The target is excreted virulence factor EspC (Type VII ESX diderm) from Pseudonocardiaceae.

Target sequence: MPTPMDTFEVDLSALDKIAAQDLPAIATALRGIANVVTTHEGLEGPGHLDAVYAMEGAYAHFTDSVGNRQRIACDRIDATANALRDVVNLYRRADGQA

Starting minibinder sequence: DMSPFELIISALEDVEQAFKAGGGGNEKKLLKVYKVQRKIYKFILKNTDDEELKEDVEDKIEEAEANIDEIENS

In silico complex, binder last:
Amino acid sequence: MPTPMDTFEVDLSALDKIAAQDLPAIATALRGIANVVTTHEGLEGPGHLDAVYAMEGAYAHFTDSVGNRQRIACDRIDATANALRDVVNLYRRADGQA
Amino acid sequence: DMSPFELIISALEDVEQAFKAGGGGNEKKLLKVYKVQRKIYKFILKNTDDEELKEDVEDKIEEAEANIDEIENS
């Protein structure tokens, strides 16, 4: 029968991976989207005025606001990764394994 | 006031909404967000004694699992 401590160590390792790998990867992807939304450089290179991004003039004004909110969300992801590591460290210390 | 868990939940929801605002074509990235949500929410459920938070997180786990199933079966 697995003990609560065996399951707990697996959970902590999963949180470490999320904090060190998954959340940074998510933040990187979101920053990439925010950059495309606000600069249009990746969208206007060789394919200037592609139909996907020329459909609505009002979309550009809206996307500047969305891009800023996406950057704020990325900062919160970074803070979340740090908070997860703090939680993991706290629980490992309580468990005596630090 | 808010526990670190509540702040983490709020941040992950902001991320989910940010990807949804980007429109179609983000389903693989959004799938990763939902899977991360599911893992974190299950950890929170096991590690809090706040009954209101437990109920909220249980609902959010169900939502994340439904969203994962929707993307994986589409």
């Amino acid at each position: 029968m697995p003990t609560p401590m065996d399951t707990f160590e697996v959970d902590l390792s999963a949180l470490d991976k999320i904090a060190a790998q998954d959340l940074p990867a998510i933040a990187t992807a979101l920053r990439g989207i925010a950059n495309v939304v606000t600069t249009h450089e990746g969208l206007e290179g060789p394919g200037h005025l592609d139909a996907v991004y020329a459909m609505e003039g009002a979309y550009a004004h809206f996307t500047d606001s969305v891009g800023n909110r996406q950057r704020i969300a990325c900062d919160r992801i970074d803070a979340t990764a740090n908070a997860l590591r703090d939680v993991v460290n706290l629980y490992r210390r309580a468990d005596g394994q630090a | 006031d808010m526990s670190p868990f509540e702040l983490i939940i709020s941040a992950l929801e902001d991320v989910e909404q940010a990807f949804k605002a980007g429109g179609g074509g983000n389903e693989k990235k959004l799938l990763k967000v939902y899977k991360v949500q599911r893992k974190i929410y299950k950890f929170i459920l096991k590690n809090t004694d706040d009954e209101e938070l437990k109920e909220d997180v249980e609902d959010k786990i169900e939502e994340a699992e439904a969203n994962i199933d929707e993307i994986e079966n589409s």

All structures and binding changes here are a computational model's assessment of predicted interfaces, not measurements.

## Design 1: positions 29 and 40

K29→L/I40→V makes a better predicted binder and becomes the parent. The starting design has no reliable placement on the target. Now, on the binder's second helix, L29 lies against target A29 and V40 against target L15 and I18. Exchanging a charge for leucine plausibly suits this nonpolar surface, though either replacement could be responsible.

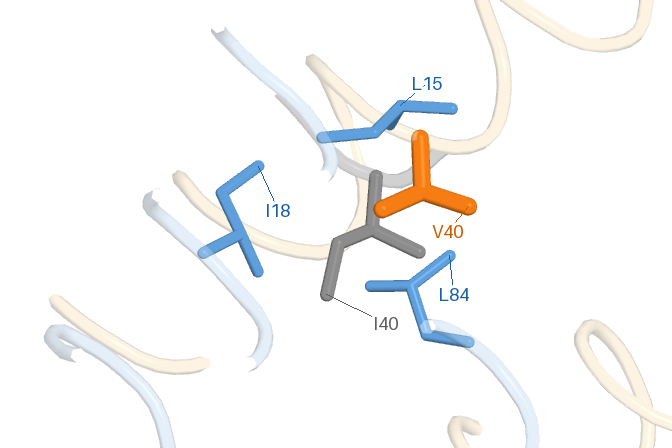
I40→V beside target L15, I18 and L84, with the old side chain gray, the new one orange and target residues blue. Each close-up shows one of several predicted models, with close polar atoms joined by dashes; the text goes by what most predictions agree on, which may be fewer bonds.

## Design 2: position 29

L29→I comes out level with the parent in the prediction and is not kept. Isoleucine meets target A29 just as leucine does, so either shape seems to fit. Binder K32 also gains a salt bridge to target D22, without a net benefit.

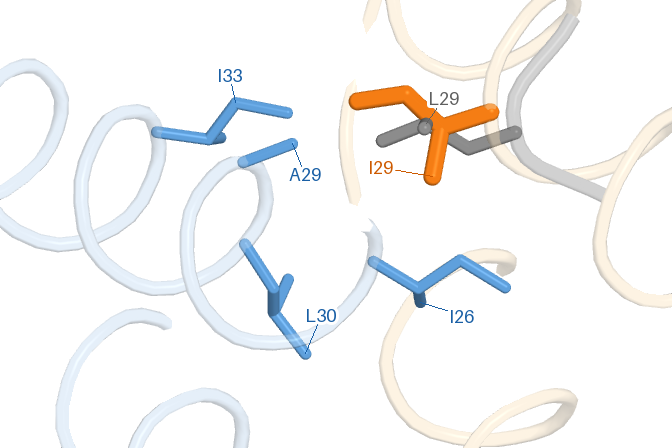
L29→I with target I26, A29, L30 and I33.

## Design 3: position 29

L29→Y is a poorer predicted binder. Leucine rests on target A29, but with tyrosine the binder can no longer be placed with confidence. A large ring with a polar tip may suit this spot less well than an aliphatic side chain.

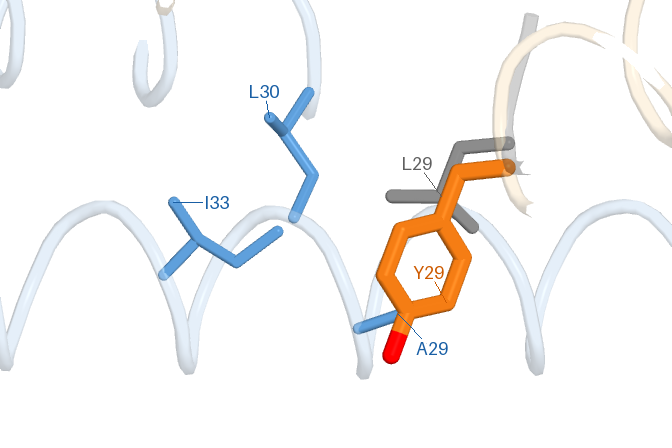
L29→Y with target A29, L30 and I33.

## Design 4: positions 32 and 33

The prediction puts K32→V/V33→I behind the parent. Both original second-helix residues touch target I26, and the variant has no dependable binding position. Lysine's long carbon stem may offer packing that valine cannot, but the replacements are not tested separately.

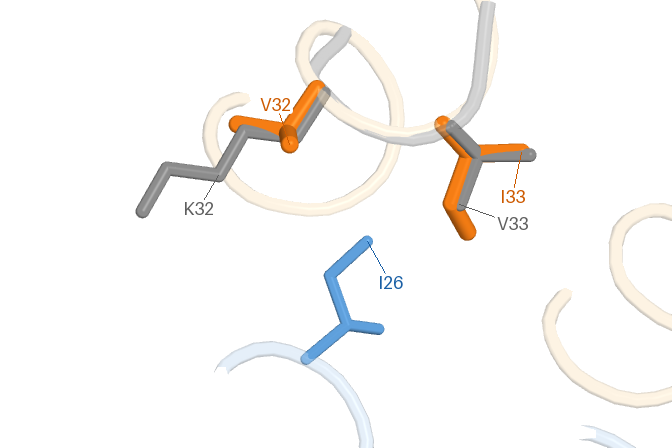
K32→V/V33→I next to target I26.

## Design 5: position 8

I8→Y comes out behind in the prediction. In the parent, this first-helix isoleucine nestles against target A83, L84 and V87. With tyrosine the docking becomes uncertain, perhaps because the ring is too bulky for that hydrophobic patch.

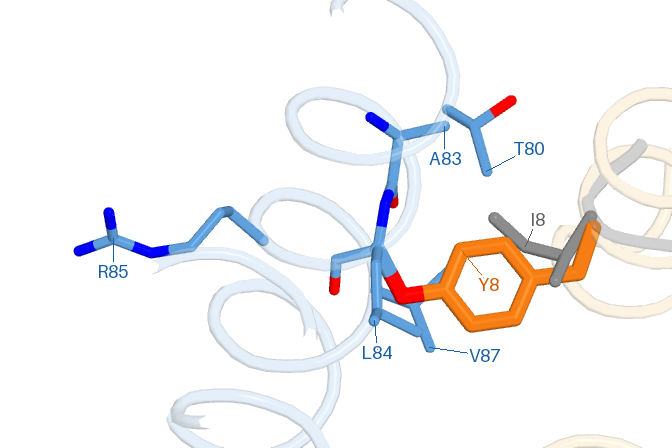
I8→Y among target T80, A83, L84 and V87.

## Design 6: positions 5 and 26

F5→S/N26→D leaves predicted binding about the same, and the parent stays. Binder F5 leans on target Y91, which serine only grazes, while loop position 26 just brushes target I33 either way. The aromatic contact appears dispensable.

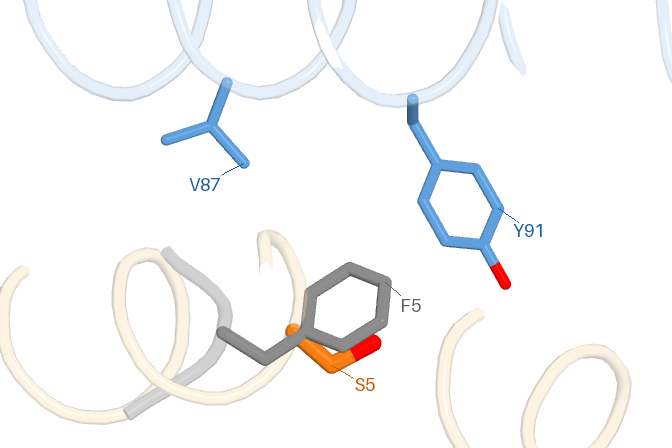
F5→S near target V87 and Y91.

## Design 7: position 36

With V36→H, the design is a poorer predicted binder. The second-helix valine sits against target I18, and histidine leaves the complex without a trustworthy arrangement. A larger, polar ring is probably a bad match for this greasy surface.

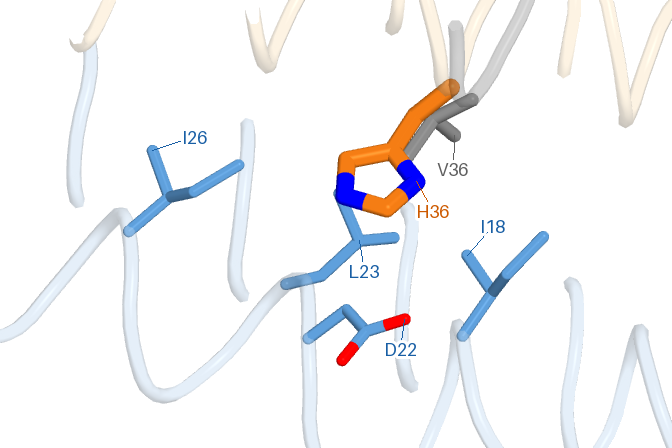
V36→H with target I18, D22, L23 and I26.

## Design 8: positions 18 and 19

A18→Q/F19→W falls behind in the prediction. On the first helix, glutamine makes fuller contact with target A73 than alanine does, and tryptophan keeps phenylalanine's partners, target I26 and L30. These contacts do not explain the decline.

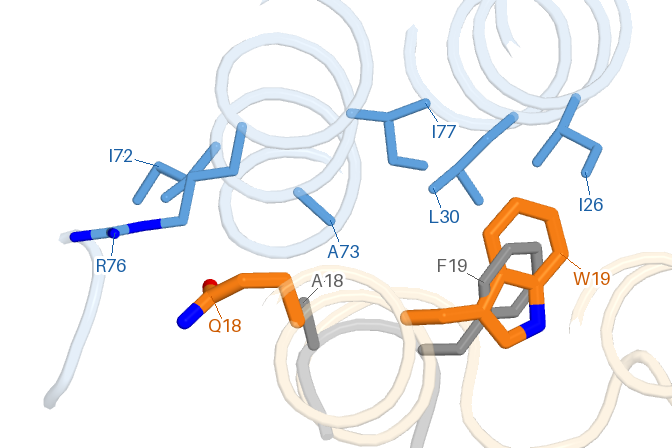
A18→Q/F19→W with target I26, L30, A73, R76 and I77.

## Design 9: positions 11 and 29

A11→I/L29→F is a far poorer predicted binder. The parent's A11 lies against target T80 and its L29 against target A29, whereas the variant has no settled placement. Both replacements add bulk, and either could disturb the fit between helices.

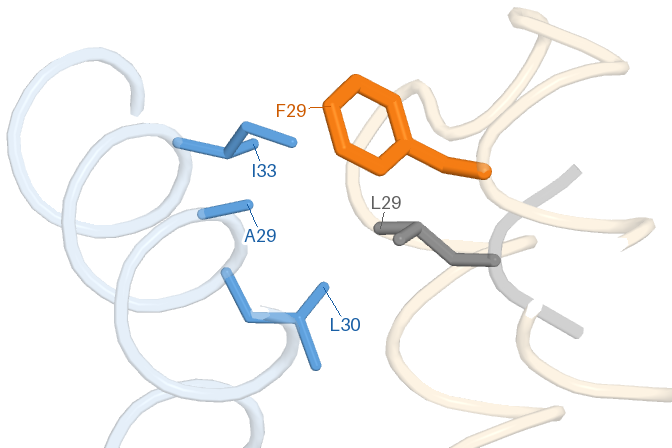
L29→F with target A29, L30 and I33.

## Design 10: position 8

I8→L comes out ahead in the prediction and is the new parent. Leucine touches the same target residues, A83, L84 and V87, and the backbone of binder G22 gains a hydrogen bond to target Q70. Leucine branches farther from the backbone and favors helices more than isoleucine does, which may let the binder seat more comfortably.

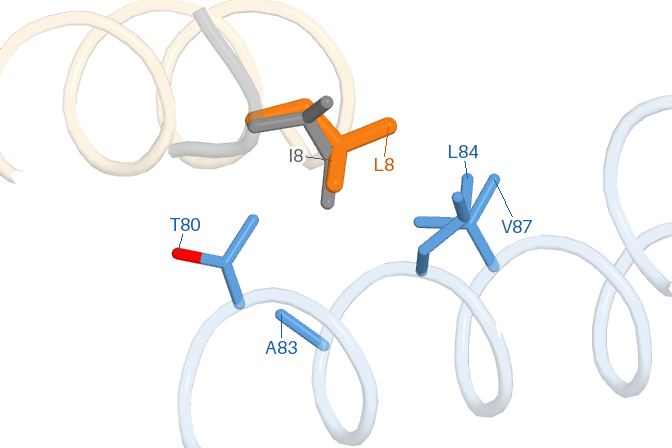
I8→L among target T80, A83, L84 and V87.

## Design 11: positions 11 and 43

The prediction places A11→V/F43→D far behind. In the parent, A11 touches target T80 and hydrogen-bonds to it through the backbone, while second-helix F43 covers target F8, D11, L12 and L15. The variant cannot be docked reliably. Aspartate would strip away that packing and put a negative charge near target D11, although the valine may also contribute.

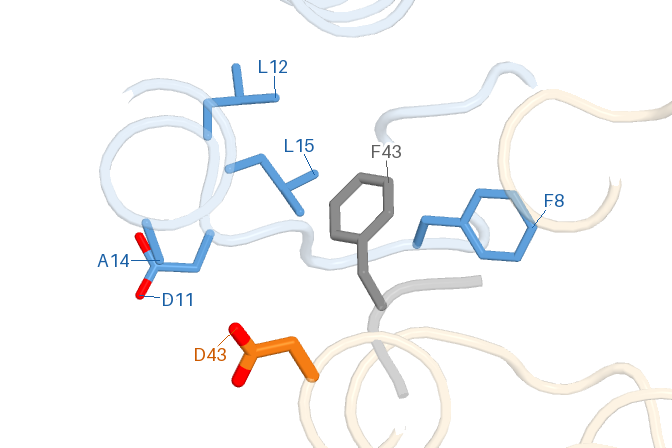
F43→D with target F8, D11, L12 and L15.

## Design 12: positions 5 and 14

F5→P/D14→E is a better predicted binder and is carried forward. Where first-helix D14 scarcely reaches target R76, the longer glutamate forms a salt bridge with it and rests on target T80. Proline largely gives up target Y91, which binder P4 now contacts. Binder L7 and V15 gain target V87 and L23, while binder L8 leaves target A83 and binder A11 and L12 leave T80. The salt bridge is an appealing explanation, but its effect is not isolated.

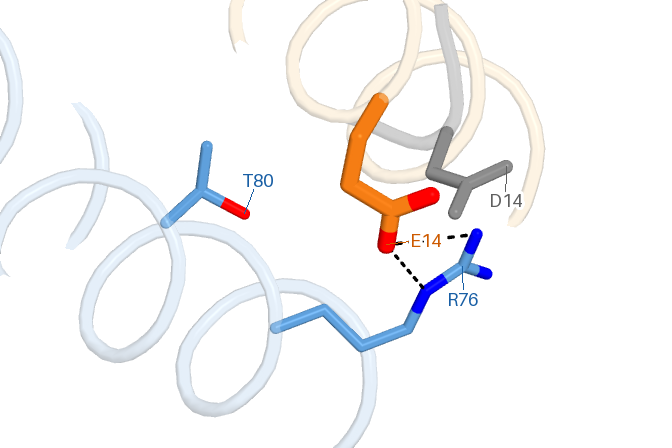
D14→E beside target R76 and T80.

## Design 13: positions 12 and 40

L12→F/V40→R comes out far behind in the prediction. The parent's L12 only skims target L84, its V40 sits on target L15, and the variant has no convincing placement. Forcing a long, charged arginine against leucine is a likely cost, though the larger phenylalanine could share the blame.

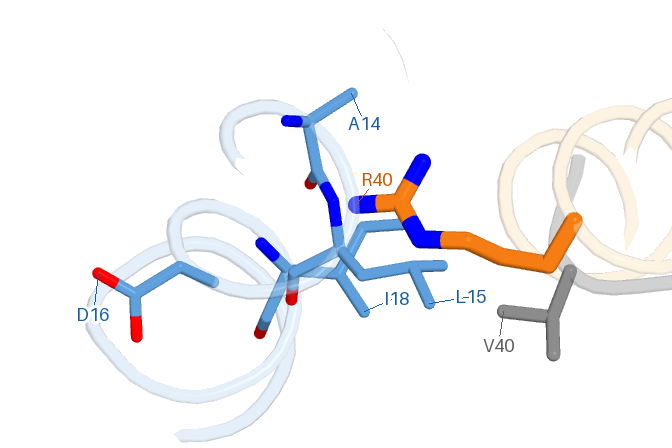
V40→R near target A14, L15, D16 and I18, with the variant laid onto the parent's pose.

## Design 14: positions 8 and 29

L8→Q/L29→Y yields a much poorer predicted binder. Glutamine keeps leucine's contacts with target L84, V87 and Y91 and adds a hydrogen bond to Y91. Tyrosine reaches target I26 as well as A29, while binder E14 loses its packing against target T80. The new contacts may not repay burying a polar amide, and tyrosine is already unfavorable alone in design 3.

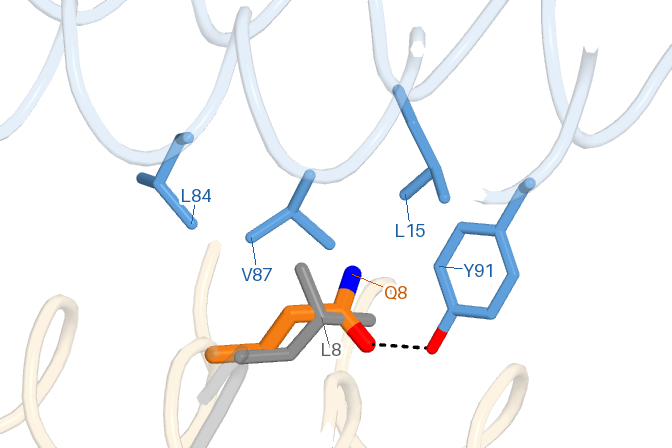
L8→Q with target L15, L84, V87 and Y91.

## Design 15: positions 17 and 23

Q17→E/G23→A moves ahead in the prediction and becomes the parent. First-helix position 17 remains at the fringe of target R76. In the loop, glycine has no consistent partner, but alanine meets target L30, and binder V36 gains target L23. The methyl group may add packing and steady the loop, while glutamate may feel the arginine's charge from a distance; their shares are unknown.

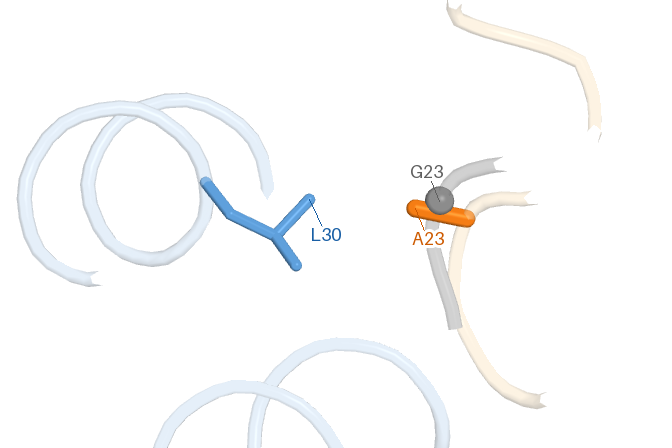
G23→A next to target L30.

## Design 16: positions 8 and 18

L8→A/A18→V is a far poorer predicted binder. Leucine fills the space by target L15, L84 and V87, whereas alanine only grazes T80 and L84, probably leaving a gap. Binder position 18 shifts from target R76 to A73, and binder V15 from target L23 to I77. Binder E14 and K46 lose their packing on target T80 and D11, so the disturbance extends beyond the replacements.

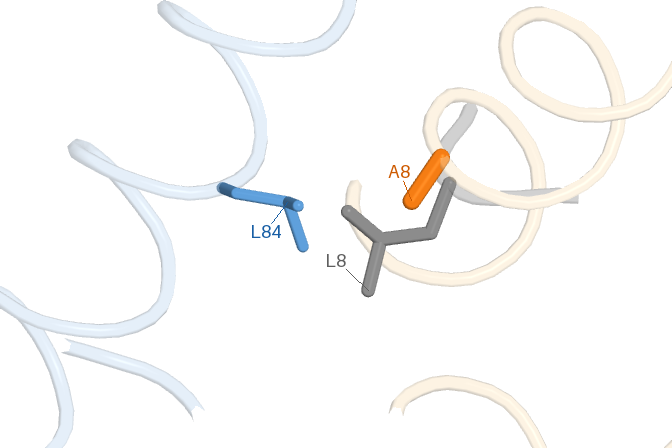
L8→A near target L84, with the parent laid onto the new pose.

## Design 17: position 18

A18→Y lands far behind in the prediction. Alanine sits against target R76, while tyrosine reaches target L30, Q70 and A73. Farther along the helix, binder P4, L7 and L8 lose target Y91, V87 and L15, and P4, L8 and A11 instead meet target L90, A83 and T80. The ring seems to push the helix into a less favorable position.

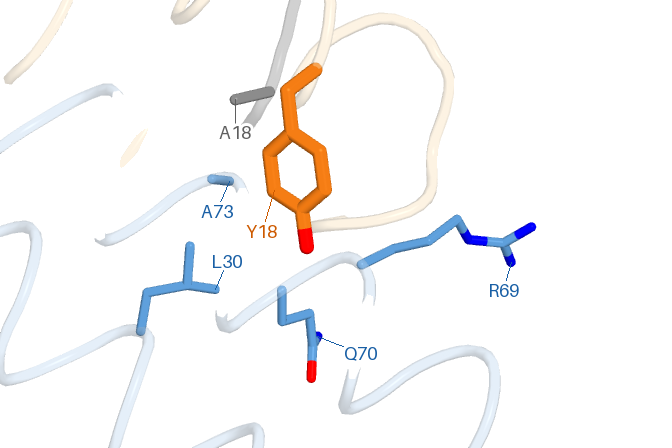
A18→Y with target L30, R69, Q70 and A73, with the parent laid onto the new pose.

## What the target wants

Design 15 is the best overall, a far better predicted binder than the start, with a confidently modelled interface. It carries F5→P/I8→L/D14→E/Q17→E/G23→A/K29→L/I40→V.

Final sequence: DMSPPELLISALEEVEEAFKAGAGGNEKLLLKVYKVQRKVYKFILKNTDDEELKEDVEDKIEEAEANIDEIENS

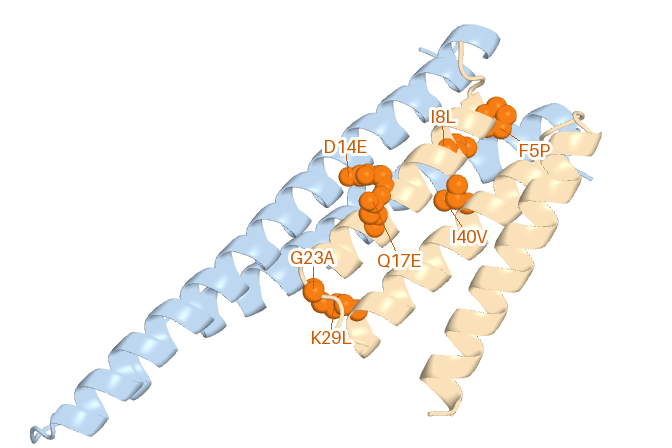
The final complex, with the target pale blue, the binder pale orange and side chains that differ from the start as orange spheres.

The predictions favor two helices presenting mostly medium-sized hydrophobic side chains. On the binder's first helix, leucine is the best residue tried at position 8, facing target L15, L84 and V87, and V15 and F19 extend the packing to target L23 and I26. On the second, position 29 takes leucine or isoleucine against target A29, and K32 and V33 cover target I26. Binder V36 and V40 meet target L23, L15 and I18, and F43 spans target F8, D11, L12, L15 and Y91.

Charges in the best model pair with opposite charges: binder E14 with target R76, and binder K46 with target D11, to which binder N47 also hydrogen-bonds. Alanine suits binder positions 11, 18 and 23, while position 5 is tolerant.

The predictions disfavor aromatic rings at binder positions 8, 18 and 29, and histidine at 36. Paired replacements also caution, less firmly, against enlarging position 11, making position 8 small or polar, and placing a charge at 40 or 43.